Q: Which surface of the target does this nanobody cover?

The target, bacterial TnpV protein: MNTLTQYGRMAEKHWREHCPKMVRELKRKGILHQMLLEAEQKTKDEMATLRLELMKQGKTAQQAHDQAWEMVREKYILLPPEA

The starting nanobody: EVQLLESGGGEVQPGGSLRLSCAASGFTVSSAILIWYRQAPGKQREWVSTIHRSGYPAYAESVKGRFTISRDNAKNTLYLQMSSLRAEDTAVYYCAAYVFPPGGTIRSQALGEVYWGQGTLVTVKP

The two are predicted to dock like this:
Amino acid sequence: MNTLTQYGRMAEKHWREHCPKMVRELKRKGILHQMLLEAEQKTKDEMATLRLELMKQGKTAQQAHDQAWEMVREKYILLPPEA
Amino acid sequence: EVQLLESGGGEVQPGGSLRLSCAASGFTVSSAILIWYRQAPGKQREWVSTIHRSGYPAYAESVKGRFTISRDNAKNTLYLQMSSLRAEDTAVYYCAAYVFPPGGTIRSQALGEVYWGQGTLVTVKP
């Protein structure tokens, strides 16, 4: 068992609701769980990098987190809904 | 054109170690999600371990702490180092790769293809 954490569970909920064709195809290929894990890990890595950069610019830890989340959330987790 | 060739299987005593290899051709291992699966006789195929494109590894709970997934980008090869082997680890081990199309967009995640090796048998003697 390699359990999803918060970002991965967020992605799963969002993808199932807003990207159902993608989810169906990834399930058919047996790769959905692995893609969710990758989305989660990429998000964690980019958040860590961006938070450090923003704090070097003088942002507080909370400011850096919030701004990094705005920059990252739609890249892997909150994908645009399918047409 | 994509090929995955496993090797390193064999018989081992309980508590022993083996290293499985999966030589890849037709794609670069660092650009794919690489996965080990196993299938024991009469059982469904089960996930063992994944190494993501970033190099981050993930493991099934049943093997965590005993197995290590890795890759060698120069040799274009995926590995599974198995230690503290148990009878329940007896299975055919399969290498798989999810290979993405070149130049993909965020939507191209579902356009990749899964490729499988032929499998290598690991037998842990009773």

A: It covers a largely helical patch, with hydrophobic M22, L26, I31 and M35 alongside polar K29, Q34 and E38, plus loops near both ends of the target chain. The structures and outcomes here are all predictions, with no measured affinities behind them. Numbering runs sequentially along each chain and follows no antibody scheme.

Q: What does T50L do?

A: The binder's T50, in CDR2, rests against target Q34 and hydrogen-bonds to it. The variant scores far below the start, which remains the current lead. No reliable binding arrangement emerges; possibly the larger, nonpolar leucine fits badly beside Q34.

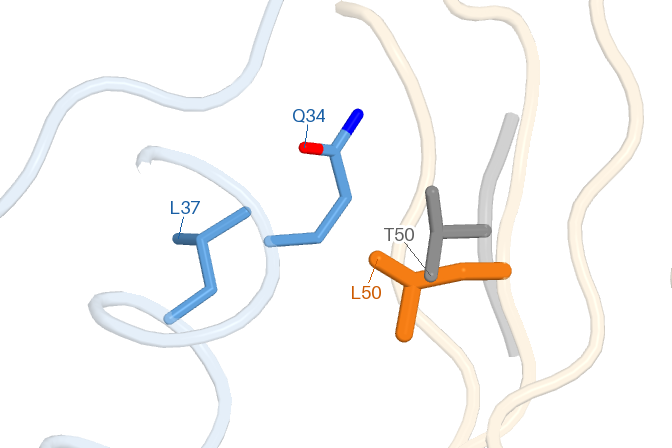
T50L beside target Q34 and L37, with the old side chain gray, the new one orange and target residues blue. Each close-up shows one of several predicted models, with close polar atoms joined by dashes; some don't hold up in repeat predictions, and the text doesn't count them.

Q: And G112R?

A: G112, in CDR3, hydrogen-bonds through its backbone to target K29. With arginine, the modelled interaction gets weaker. That bond survives, but the binder shifts, gaining contact with target I31 and losing the bond from T50 to target Q34. Glycine's small size or flexibility may help seat the loop.

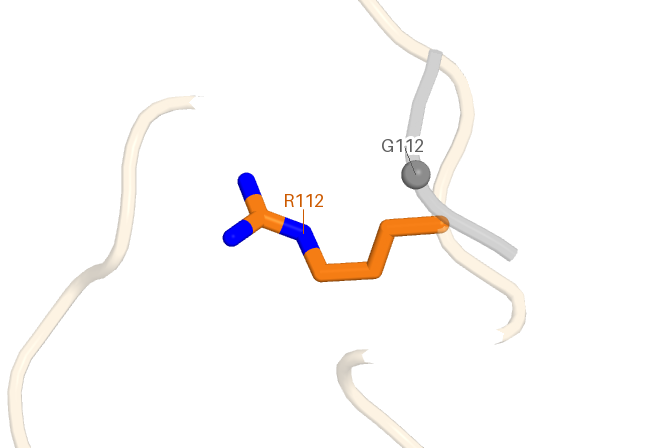
G112R, with no target residue near enough to draw.

Q: What about L111K?

A: L111, in CDR3, only grazes target K29. This variant is a better predicted binder and becomes the current lead. Lysine also just brushes K29. Elsewhere, binder I106 reaches target W15 and binder Y56 hydrogen-bonds to target N2, while I33 replaces T50 against target Q34. A polar residue may suit this peripheral spot, though its own contacts don't explain the gain.

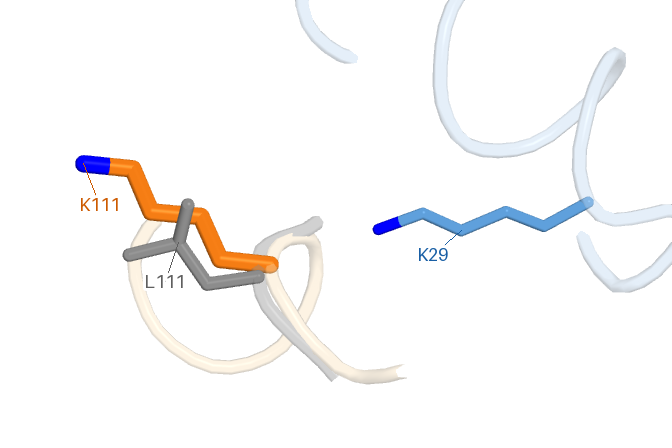
L111K next to target K29.

Q: How does Y56F fare on that background?

A: Y56, in CDR2, lies against target N2 and makes that hydrogen bond. The variant scores above the current lead, so Y56F/L111K carries forward. Phenylalanine keeps the packing without the bond, suggesting that the hydroxyl is dispensable.

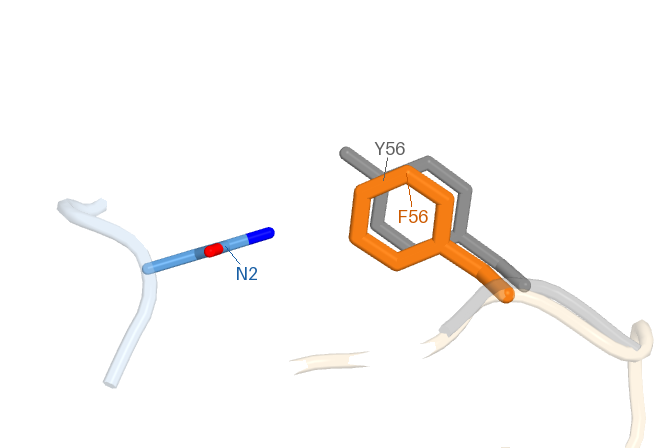
Y56F beside target N2.

Q: What happens with A110L?

A: A110, in CDR3, nestles against target M22 and L26, its backbone bonded to target K29. The modelled interaction gets much weaker. The binder has no dependable placement, and a likely inference is that leucine overfills a tight space.

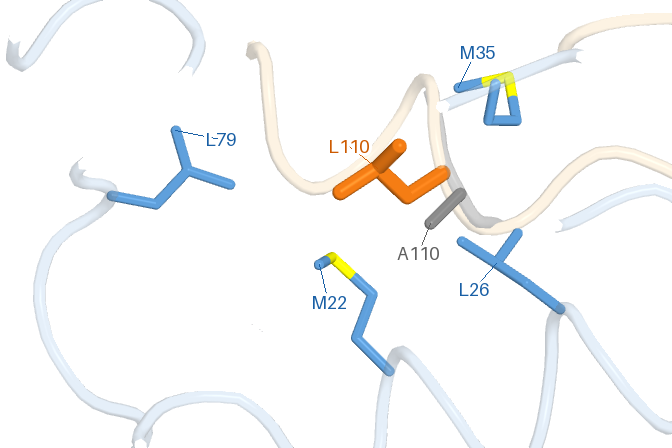
A110L among target M22, L26, M35 and L79.

Q: And I106T?

A: I106, in CDR3, touches target W15, M22, Y76 and L79. The variant is expected to be a weaker binder than the current lead. Of those partners, threonine keeps only L79, and binder H52 loses a hydrogen bond to target E38. A smaller, polar side chain probably covers this hydrophobic patch poorly.

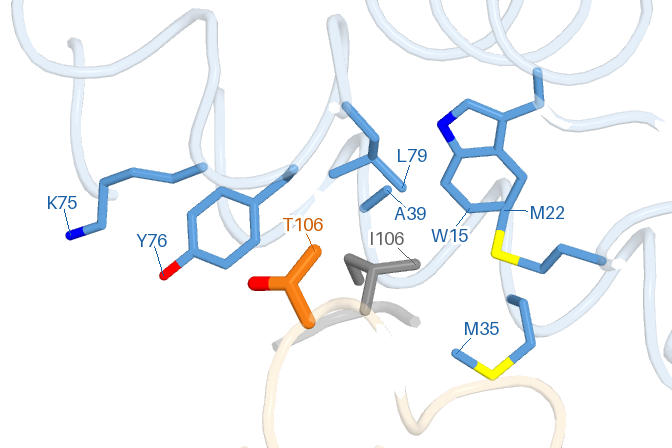
I106T with target residues including W15, M22, Y76 and L79.

Q: What does H52T change?

A: H52, in CDR2, contacts target Q34, L37 and E38, hydrogen-bonding to E38. The variant scores about level with the current lead and is not kept. Threonine still touches L37 and E38, and the binder shifts so that its R53 packs against E38. Such contacts may offset the lost bond.

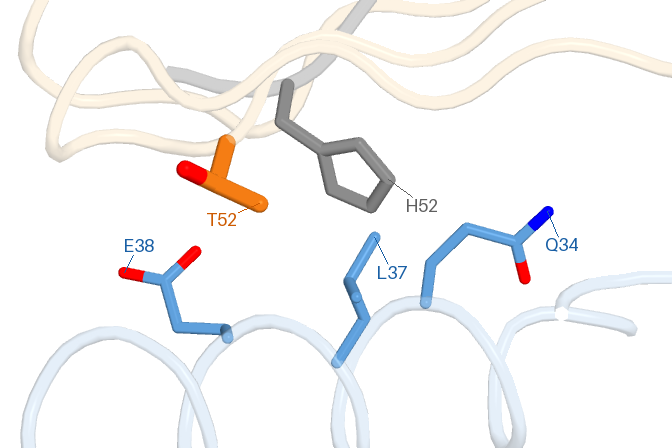
H52T facing target Q34, L37 and E38.

Q: How about I33L?

A: I33, in CDR1, sits against target Q34 and E38. Predicted binding is essentially unchanged, and isoleucine stays. Leucine retains the E38 contact while binder T50 picks up Q34, so a similar hydrophobic side chain seems acceptable.

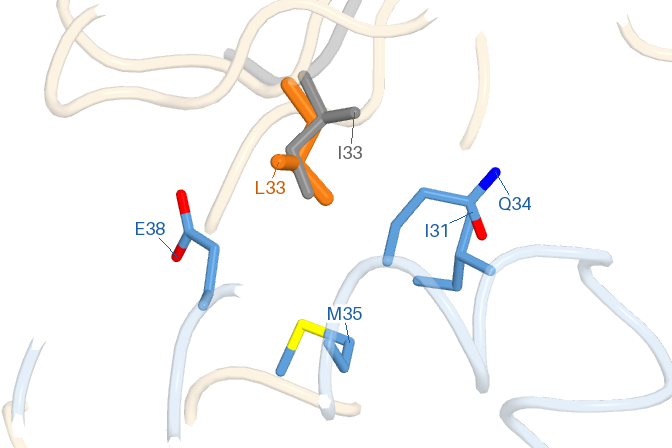
I33L near target I31, Q34, M35 and E38.

Q: And A110I?

A: The alanine has its contacts with target M22 and L26 and its backbone bond to K29. This variant scores far below the current lead. Isoleucine holds only M22, and binder I106 loses its own contact with that methionine. As with leucine, extra bulk probably keeps the loop from settling.

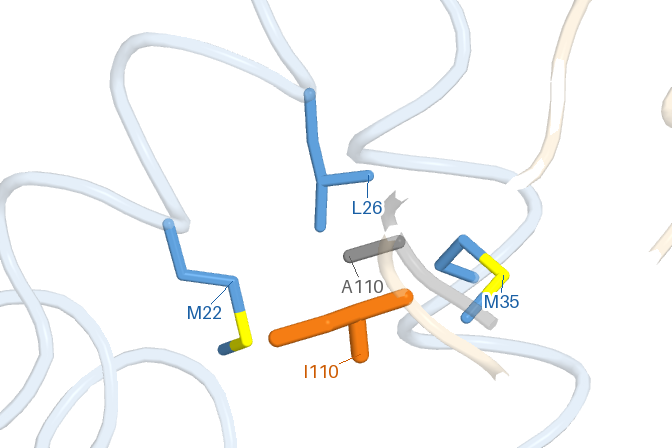
A110I beside target M22, L26 and M35.

Q: What comes of I33R?

A: It replaces the isoleucine lying against target Q34 and E38. The result is a much poorer predicted binder, with no trustworthy docking arrangement. Arginine could in principle pair with E38, but the tolerance for leucine suggests that this spot prefers compact, nonpolar packing.

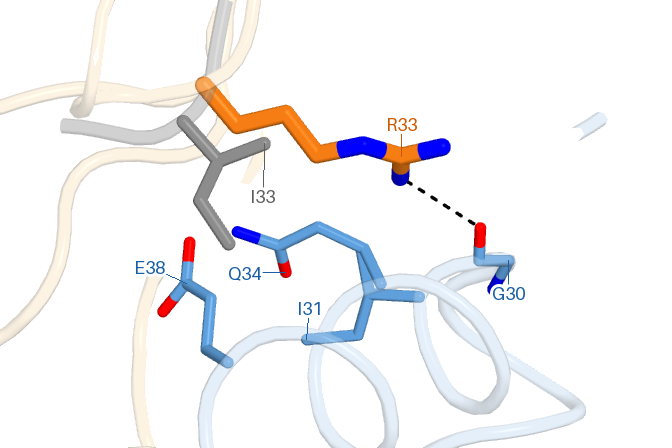
I33R with target G30, I31, Q34 and E38.

Q: And Y98R?

A: Y98, in CDR3, leans on target I31. The modelled interaction becomes far weaker, and the binder's position is uncertain. A flexible, charged side chain is probably a poor replacement for a ring on this hydrophobic surface.

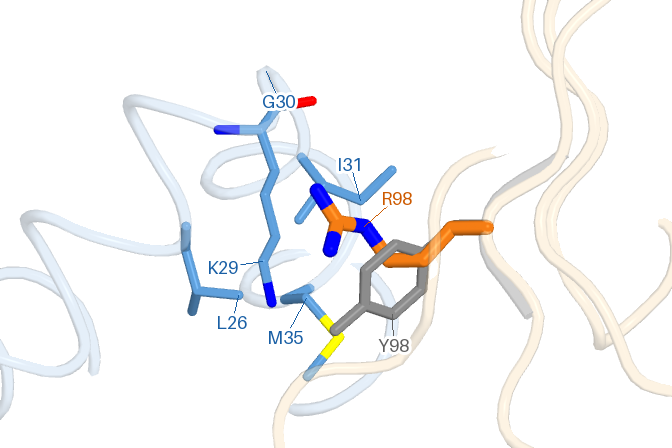
Y98R laid onto the earlier design's pose, near target L26, K29, I31 and M35.

Q: What does R107S do?

A: R107, in CDR3, hydrogen-bonds to the backbone of target P80. The variant is expected to be a much weaker binder. Serine makes no lasting target contact, and binder I106 loses target W15, although binder E113 gains a salt bridge to target K29. Arginine's reach likely anchors CDR3 to the target's C-terminal loop.

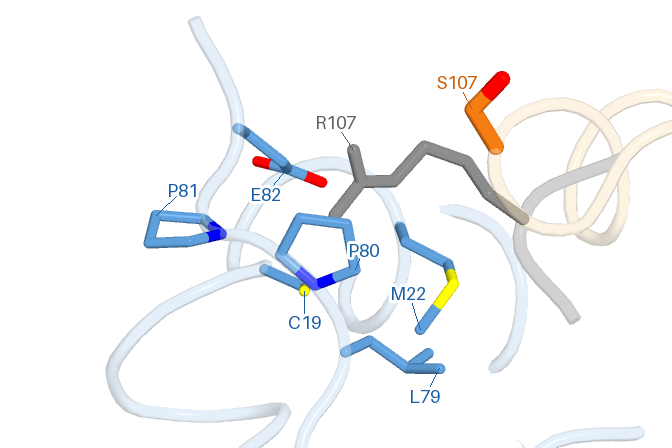
R107S near target residues including L79, P80, P81 and E82.

Q: How does Y98L compare?

A: This removes the ring that meets target I31. It scores far below the current lead and yields no convincing bound arrangement. Hydrophobicity alone seems insufficient, so the ring's size or shape may matter.

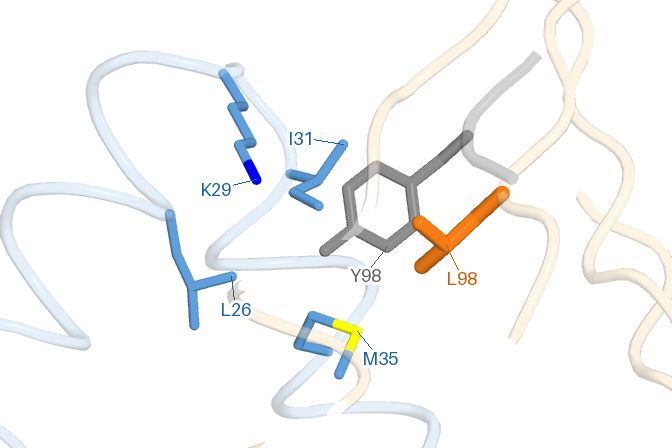
Y98L beside target L26, K29, I31 and M35.

Q: And Y98F?

A: Here the tyrosine against target I31 loses only its hydroxyl. The variant is a poorer predicted binder, though the drop is smaller than with arginine or leucine. Phenylalanine preserves the I31 contact, supporting a role for the ring. The contacts don't reveal what the hydroxyl adds.

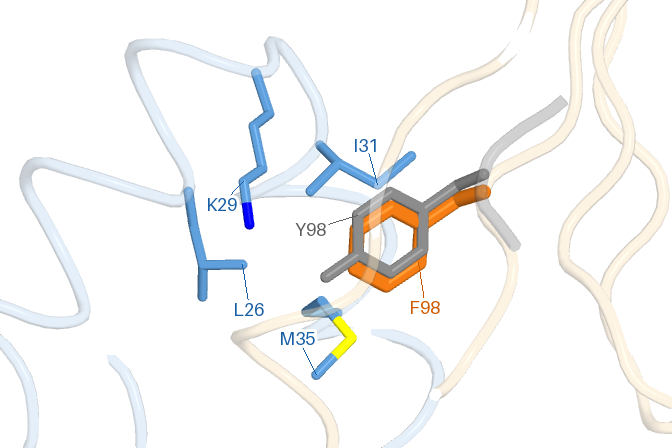
Y98F beside target L26, K29, I31 and M35.

Q: What about H52K?

A: The histidine lies along target Q34, L37 and E38 and bonds to E38. With lysine, the modelled interaction gets weaker. The new side chain merely skims L37, and binder R53 loses its backbone bond to E38. Since threonine is tolerated, close packing probably matters more here than a complementary charge.

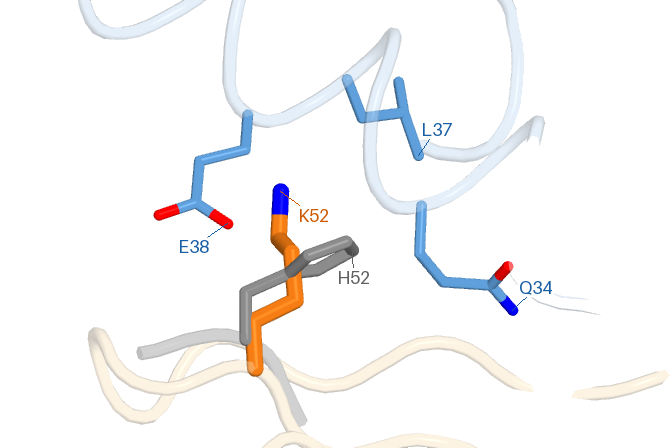
H52K facing target Q34, L37 and E38.

Q: And S108E?

A: S108, in CDR3, has no persistent contact with the target. The variant scores above the current lead and replaces it. Glutamate has no stable partner either, while binder A58 gains contact with target N2. The effect may be indirect, through loop shape or overall charge, but the contacts leave it unexplained.

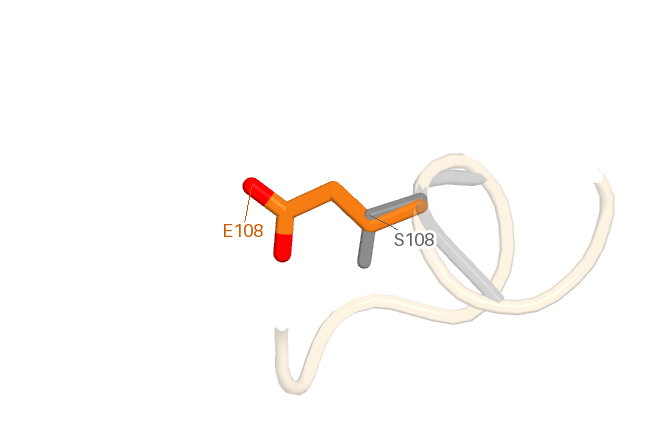
S108E, with no target residue near enough to draw.

Q: Which design comes out on top?

A: Y56F/S108E/L111K, which is expected to be a far stronger binder than the start and has a confidently predicted interface.

Its sequence: EVQLLESGGGEVQPGGSLRLSCAASGFTVSSAILIWYRQAPGKQREWVSTIHRSGFPAYAESVKGRFTISRDNAKNTLYLQMSSLRAEDTAVYYCAAYVFPPGGTIREQAKGEVYWGQGTLVTVKP

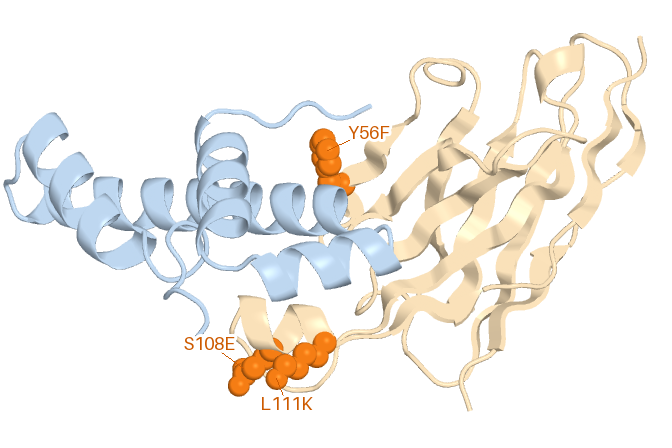
The final complex, with the target pale blue, the binder pale orange and the side chains changed by Y56F/S108E/L111K as orange spheres.

Q: So what does this target want from a binder?

A: The predictions favor a CDR3 that fits the hydrophobic surface closely: tyrosine at 98 against target I31, isoleucine at 106 against target W15, M22, Y76 and L79, and a small alanine at 110 beside target M22 and L26. They also favor a long arginine at 107 to reach the target's P80 backbone, and glycine at 112 beside target K29.

Along the target's Q34 to E38 stretch, the preferred binder residues are isoleucine or leucine at 33, threonine at 50, and histidine or threonine at 52. At the margins, the predictions favor phenylalanine at 56, glutamate at 108 and lysine at 111. They argue against extra bulk at 50, 110 or 112, long positive side chains at 33, 52 or 98, losing the ring at 98, and small polar replacements at 106 or 107.